Fitting a minibinder to a strand edge and a helix face

This site on 4a-hydroxytetrahydrobiopterin dehydratase poses a mixed chemical problem. An exposed strand offers backbone hydrogen bonds, while the helix beside it presents greasy side chains interspersed with polar and acidic ones. A binder has to cover the grease without burying polar groups that are left with no partner.

Target sequence: MILKELLPYIEKELENFKDWKASEKSITKAFIFDSHINALKFVEAVSLEAISRESFPEIKLSYEKVELAFFSENDSDVFKQIDFIKKIEQFCDCYGLKFAPEKNI

Starting binder, 64 residues: MEEEEEEEVITISATVVDDGKFTIKFIKNNGKDSKTVKDEAAKALRLLLRSIRIFLEEYKKKKQ

Backbone model:
């Protein structure tokens, strides 16, 4: 779906934001909040932004945890998704984001 | 079969996957003029999330 040559670009653009995973199929991240109410408020904020942008991630909600997955069919979707991700990173702190799980223990 | 006129639709679904886990998906049907559809989708989203919040608040009462 995504051209392989775009993967290095995506990884570079997302390097400043922790825990985003990029593949040829998707760009994903898990967020952990300090409460399920704040996780729901985050889901609402992301969803309203998605409707406005007409760019829709898959959202998995499990109490305090929210997983976002952006699936793209072409390279232009990827650029729009990165812009959307940057917006999400601007407001996710407003909802009491807890320390993200580290991959290295 | 007569073709019904397809309205632009944003479908929002919440699927319970496991105890307290929800998957929320958006599906956009076509690319016709969507200004009204965005407003209706936002209203539907808020109602859906309110329902999920009420559900989780009931579990909060039972946590003790």
């Amino acid at each position: 779906m995504i051209l392989k040559e775009l993967l290095p670009y995506i990884e570079k653009e997302l390097e400043n934001f922790k825990d985003w995973k990029a593949s040829e199929k998707s760009i994903t991240k898990a967020f952990i909040f300090d409460s399920h109410i704040n996780a729901l408020k985050f889901v609402e904020a992301v969803s309203l932004e998605a409707i406005s942008r007409e760019s829709f991630p898959e959202i998995k909600l499990s109490y305090e945890k929210v997983e976002l997955a952006f699936f793209s069919e072409n390279d232009s979707d990827v650029f729009k998704q990165i812009d959307f991700i940057k917006k999400i990173e601007q407001f996710c702190d407003c909802y009491g984001l807890k320390f993200a799980p580290e991959k290295n223990i | 079969m007569e073709e019904e006129e397809e309205e632009e639709v944003i479908t929002i679904s919440a699927t319970v996957v496991d105890d307290g886990k929800f998957t929320i998906k958006f599906i956009k049907n076509n690319g016709k003029d969507s200004k009204t559809v965005k407003d209706e989708a936002a209203k539907a989203l808020r109602l859906l999330l309110r329902s999920i919040r009420i559900f989780l608040e009931e579990y909060k009462k039972k946590k003790q």

In the starting model, the binder's second strand pairs with the target through backbone hydrogen bonds, from binder F22 to target L61 and from binder I24 to target I59. The binder's helix lies against target L40, V43, L48 and I51.

All structures here are computed, and each change in binding reflects a prediction about the interface, with nothing measured. Mutations always refer to the binder, and each mutant is built on, and compared with, the running best.

1. Q: Is D19V+F26W, in a loop and the second strand, predicted to be affinity-enhancing, affinity-reducing or neutral? A: Neutral, so the starting design stays. Binder F26 packs against target S47, I51 and F56; in a shifted pose, tryptophan keeps only F56 and hydrogen-bonds to the backbone of target P57. Binder D19 only grazes target Y63, whereas valine meets target L40 and bonds through its backbone to target H36. Gains and losses may cancel.

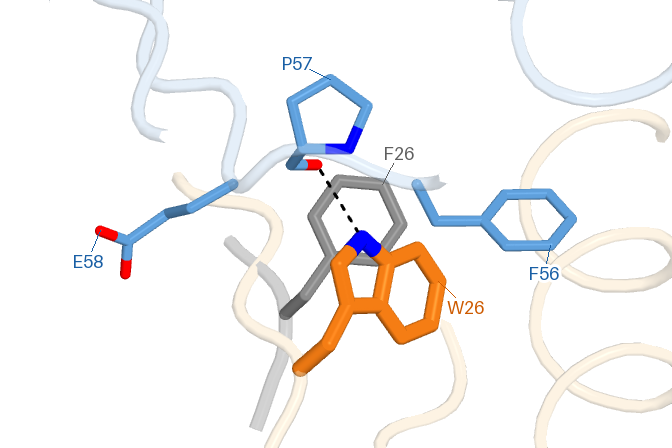
F26W near target F56, P57 and E58, with the old binder overlaid on the new pose, the old side chain gray, the new one orange and target residues blue. The close-ups each come from a single predicted structure, whose polar contacts are dashed; only those that persist from model to model count as bonds in the text.

2. Q: What does D19N+F26T, at the same positions, do to predicted affinity? A: It lowers it, and the pair is dropped. The binder adopts a different pose, with N19 making no lasting contact and T26 resting on target E58. Threonine is probably too small and polar to cover the patch around target I51 and F56, though the two mutations are not separated.

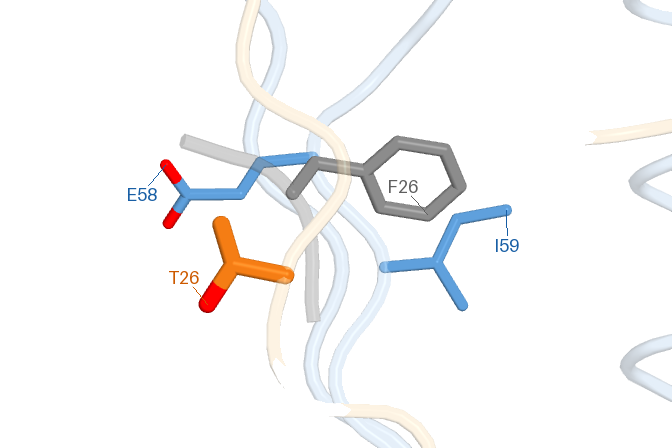
F26T near target E58 and I59, with the old binder overlaid on the new pose.

3. Q: Would the binder be expected to bind better or worse after K25I, in the second strand? A: Worse, so lysine stays. Its salt bridge to target E58 gives way to a faint touch on target I59. The pose shifts, and binder F26 leaves target S47 and I51. The charge pair may help hold the strand in place.

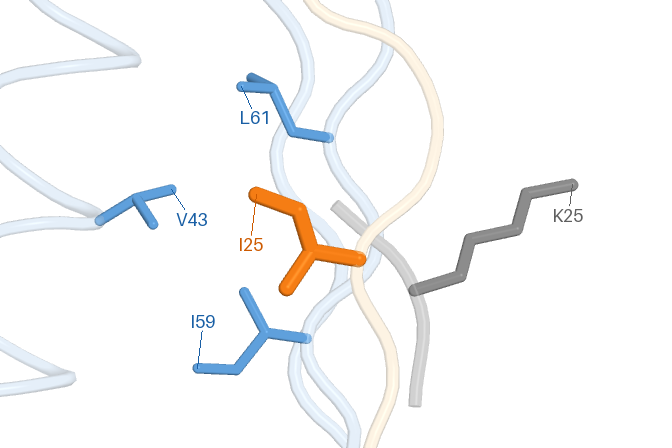
K25I near target V43, I59 and L61, with the old binder overlaid on the new pose.

4. Q: What is the predicted binding consequence of K21Q+I27R, both in the second strand? A: Improvement. This becomes the running best, though the contacts do not explain why. Glutamine lies against target S62 as lysine did, position 27 has no stable target contact either way, and binder K60 leaves target H36. Neither mutation can be credited alone.

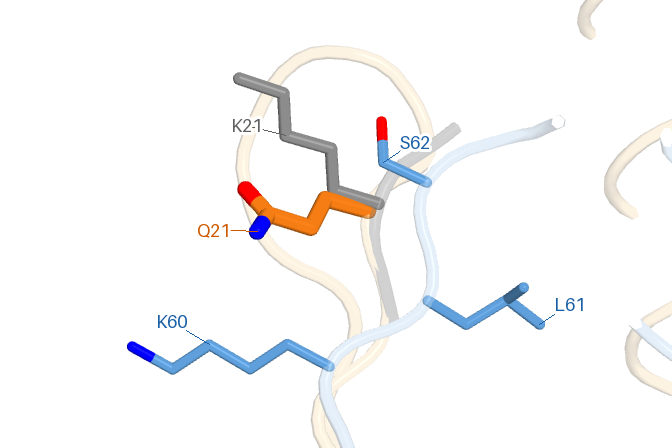
K21Q beside target K60, L61 and S62.

5. Q: How is F22N, in the second strand, predicted to bind compared with the running best? A: Far more weakly, and it is discarded. Phenylalanine sits where the binder's backbone bonds to target L61; with asparagine, the model finds no reliable placement. The large hydrophobic ring may be needed to support this stretch of strand.

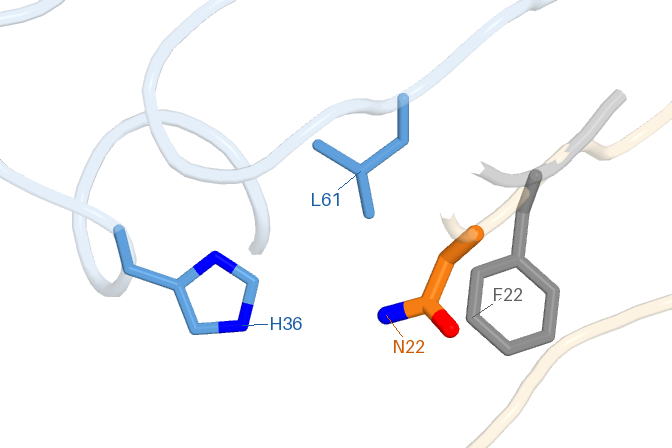
F22N with target H36 and L61.

6. Q: How would the prediction classify L56Q, in the helix: affinity-enhancing, affinity-reducing or neutral? A: Strongly affinity-enhancing, and it is carried forward. Leucine simply rests against target H36 and Y63. Glutamine keeps that packing and adds hydrogen bonds to target H36 and the backbone of target L61, plus one from its own backbone to target Y63. An amide can both donate and accept, which likely suits polar groups that leucine could only cover.

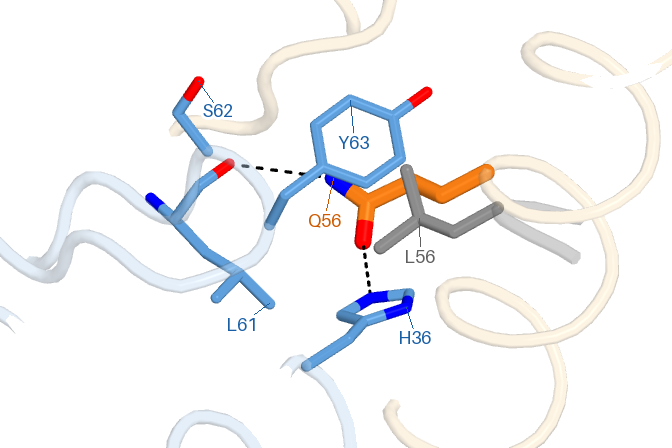
L56Q among target H36, L61, S62 and Y63.

7. Q: What happens to modelled affinity with A41P, in the helix? A: It falls sharply, so alanine stays. Alanine just brushes target I51, while proline meets target F56 in a shifted pose that costs binder K25 its salt bridge to target E58. Proline lacks the backbone NH that a helix needs, so distortion is a plausible cause.

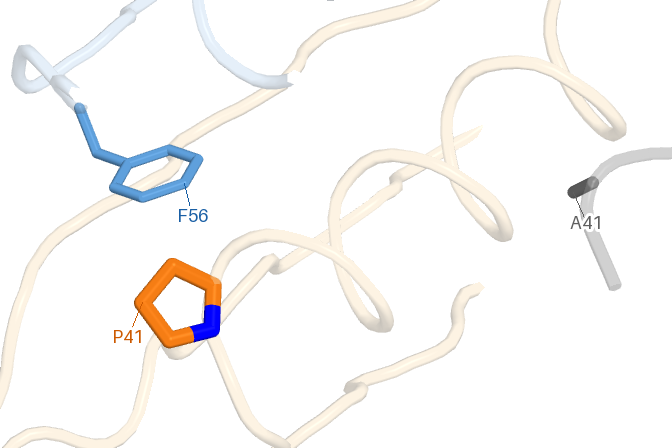
A41P near target F56, with the old binder overlaid on the new pose.

8. Q: Is binding predicted to be better or worse after E3P+K60H, at opposite ends of the chain? A: Better, and both join the running best. Position 3 has no persistent target contact before or after, and histidine lies on target Y63 as lysine did. Binder Q21 and T23 pick up target K60, while binder Q56 trades some contacts with target H36 and Y63 for packing on target L61. A ring may suit the tyrosine, but neither mutation is isolated.

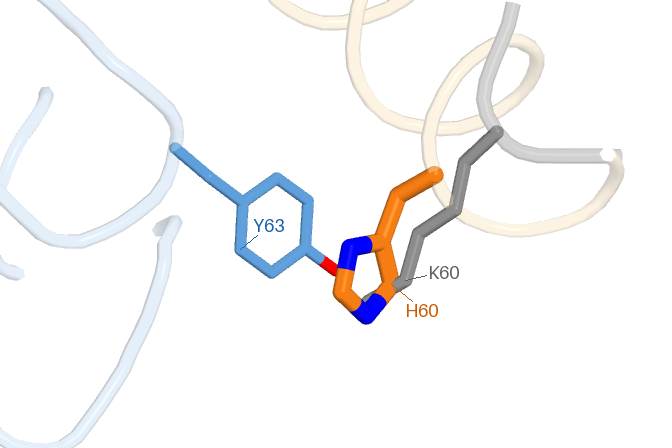
K60H beside target Y63.

9. Q: What verdict describes the expected binding change from K25R, in the second strand? A: None. Arginine packs against target E58 and forms the same salt bridge as lysine, so either long, positive side chain seems to serve. The running best keeps lysine.

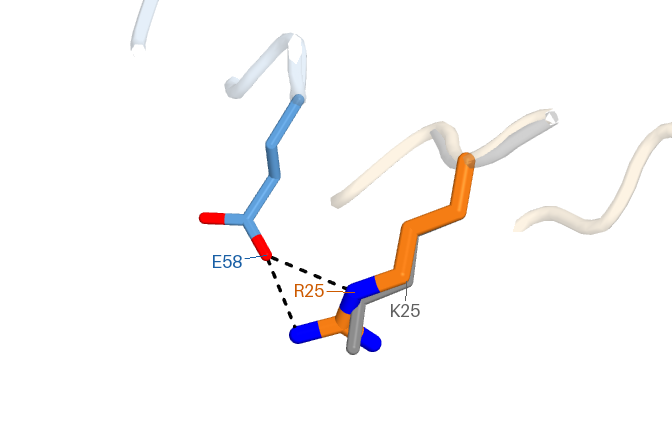
K25R beside target E58.

10. Q: How does K25R+L48R, in the strand and helix, compare with the running best in predicted binding? A: It binds more weakly and is set aside. The bridge to target E58 survives, and K25R alone is neutral, which points to L48R. Binder position 48 has no regular target contact with either residue, so the charge may instead disturb the binder's own packing.

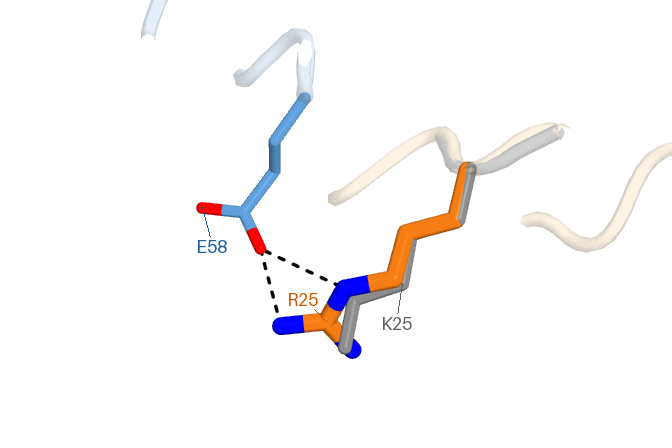
K25R, from the double mutant, beside target E58.

11. Q: Does the model class V9T+F22N, in a loop and the second strand, as affinity-enhancing, affinity-reducing or neutral? A: Strongly affinity-reducing, so neither is kept. Position 9 stays clear of the target. Binder N22 retains the backbone bond to target L61, but binder L49 loses target V43 and binder R46 loses target L48. Given mutant 5, F22N is the likely cause.

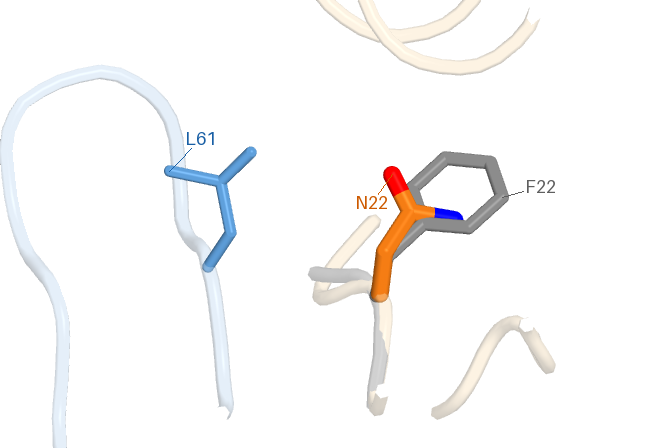
F22N, from the double mutant, beside target L61.

12. Q: What does F26V+D33E, in the second strand and a loop, do to computed affinity? A: It lowers it, and the running best stands. Valine still touches target I51 and F56 but no longer reaches target S47, while position 33 remains a negative charge near target E54. Lost bulk at 26 is the likelier explanation, although it is not tested alone.

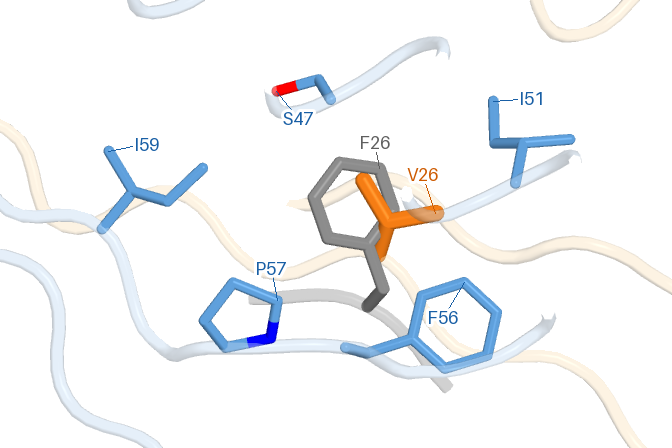
F26V among target S47, I51, F56, P57 and I59.

13. Q: Would F22N alone, on the current running best, be expected to bind better or worse? A: Much worse, so phenylalanine stays. The backbone bond to target L61 persists, yet binder L49 loses target V43, and binder Q56 and E57 lose their hydrogen bonds to target H36. The ring may help position the binder's helix as well as its strand.

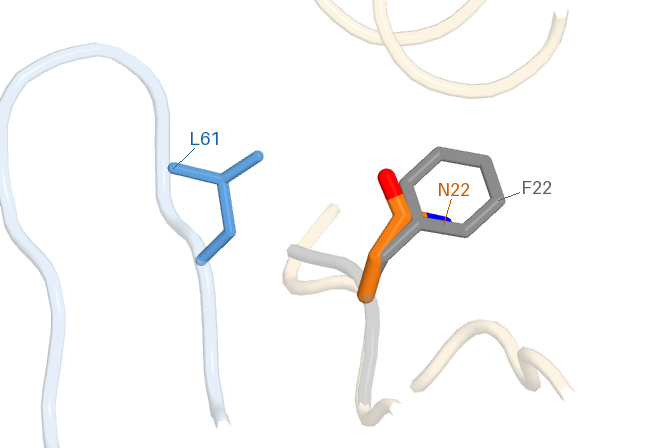
F22N beside target L61.

14. Q: What is the modelled binding consequence of E8D+K28N, in a loop and the second strand? A: Decline. Both are dropped. Aspartate removes the close approach between binder E8 and the like-charged target E54. But binder K28 lies along target E54 and F56, and the shorter, uncharged asparagine keeps only F56, a loss that may outweigh any relief.

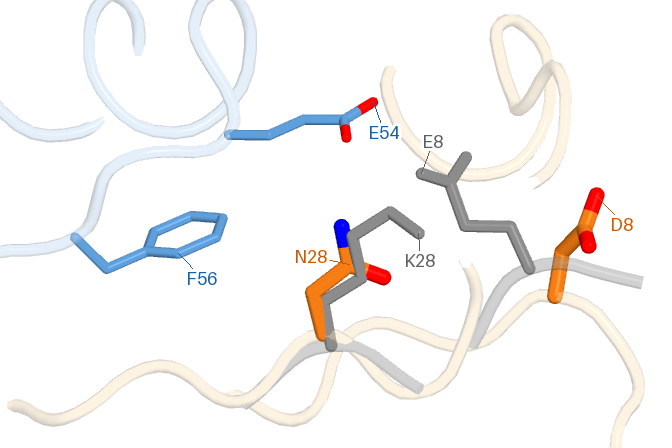
K28N and E8D with target E54 and F56.

15. Q: How is D33H+E57Y, in a loop and the helix, expected to bind relative to the running best? A: About as tightly, so it is not adopted. Histidine replaces a like-charge approach to target E54 with packing and hydrogen bonds. Meanwhile, tyrosine only skims target H36 and Y63, both of which glutamate packs against and hydrogen-bonds to. One change may offset the other.

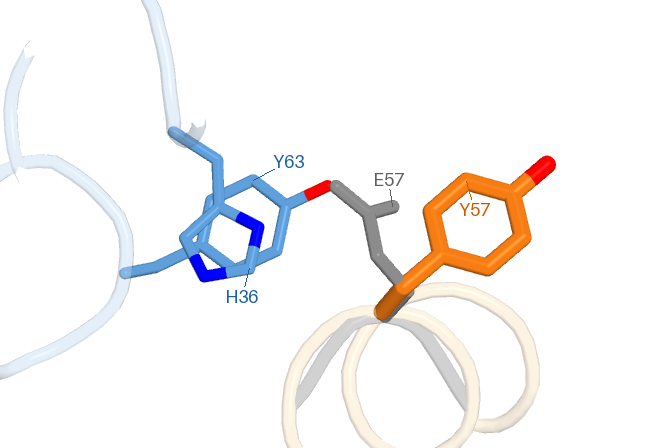
E57Y beside target H36 and Y63.

16. Q: Is Q21S+D33K, in the second strand and a loop, computed to be affinity-enhancing, affinity-reducing or neutral? A: Neutral, and the running best is unchanged. Serine preserves glutamine's packing on target K60 and S62 and its hydrogen bond to S62. Lysine turns the repulsion from target E54 into a salt bridge with no net predicted gain, perhaps because exposed charge pairs compete with water.

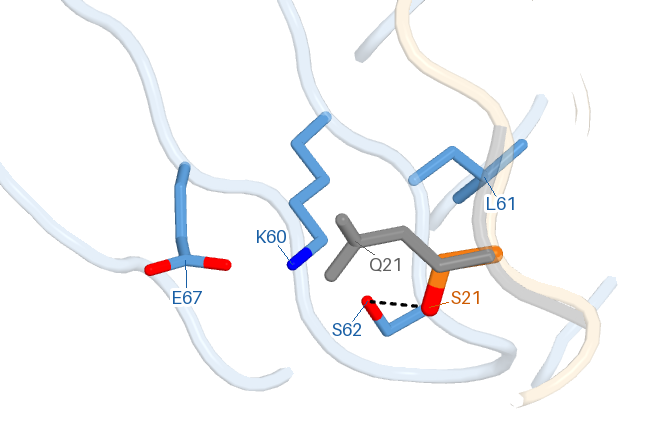
Q21S near target K60, L61, S62 and E67.

17. Q: What effect does D18E, in the first strand, have on predicted affinity? A: Nothing meaningful, so aspartate stays. The charge is conserved, and neither side chain settles against the target.

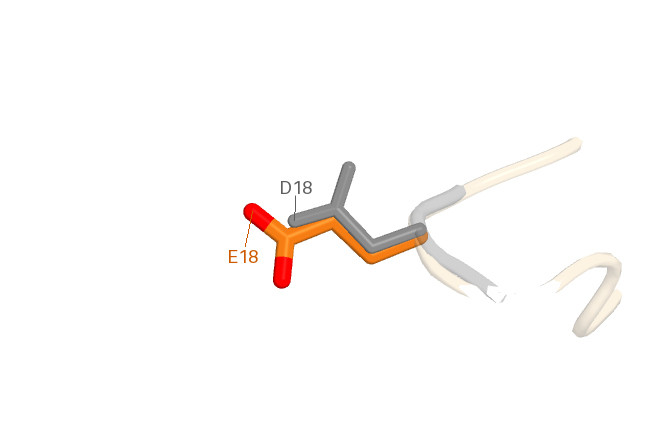
D18E, with no target residue close enough to draw.

18. Q: Should the binder bind better or worse after K38Y, in the helix, according to the model? A: Worse, so lysine stays. Lysine lays its carbon chain against target I51 and E54 and forms a salt bridge with E54. Tyrosine keeps the I51 contact but offers E54 only a hydrogen bond, probably a poorer match for the carboxylate.

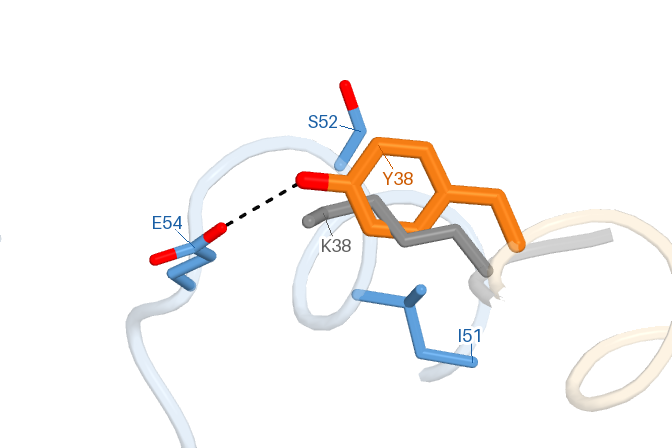
K38Y near target I51, S52 and E54.

19. Q: Which verdict sums up the predicted binding change from M1N, at the N-terminus? A: None. Neither residue engages the target, and a new hydrogen bond from binder Q21 to target E67 brings no evident benefit. The mutation is not kept.

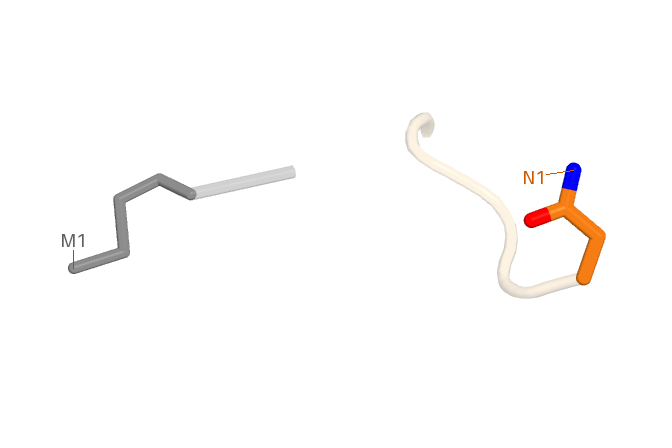
M1N, with the old binder overlaid on the new pose and no target residue close enough to draw.

The overall best is mutant 8, carrying E3P+K21Q+I27R+L56Q+K60H. Its interface is modelled with confidence, and it is predicted to bind far better than the starting design.

Final sequence: MEPEEEEEVITISATVVDDGQFTIKFRKNNGKDSKTVKDEAAKALRLLLRSIRIFQEEYHKKKQ

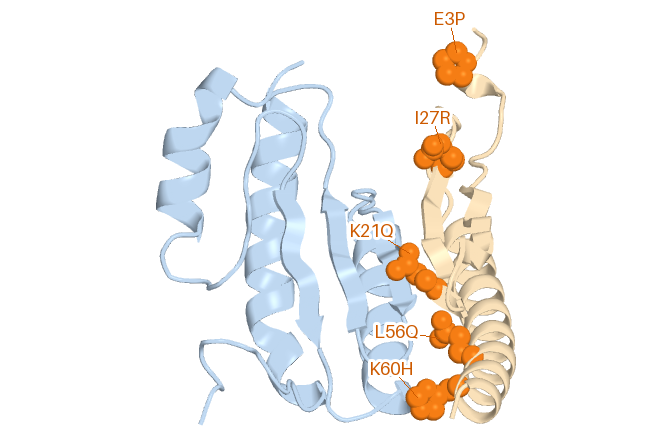
The final complex, with the target pale blue, the binder pale orange and side chains that differ from the start as orange spheres.

For this target, the predictions favor a binder strand paired with target I59 and L61, supported by phenylalanine at binder position 22. They appear to favor a large aromatic at 26, over target I51 and F56. In the best model, binder leucines 45 and 49 cover the target's helix, though neither is varied here.

Around that hydrophobic center, the predictions favor matched polar groups. The clearest gain is glutamine at binder 56, hydrogen-bonding to target H36 and the backbone of target L61, with binder E57 and H60 alongside on target Y63. Lysine or arginine suits binder 25, opposite target E58, and lysine suits 38 and probably 28, near target E54. A further positive charge at 33 shows no clear benefit.

The predictions disfavor asparagine at binder 22, proline at 41, uncharged replacements at 25 or 38, and probably small residues at 26 or arginine at 48.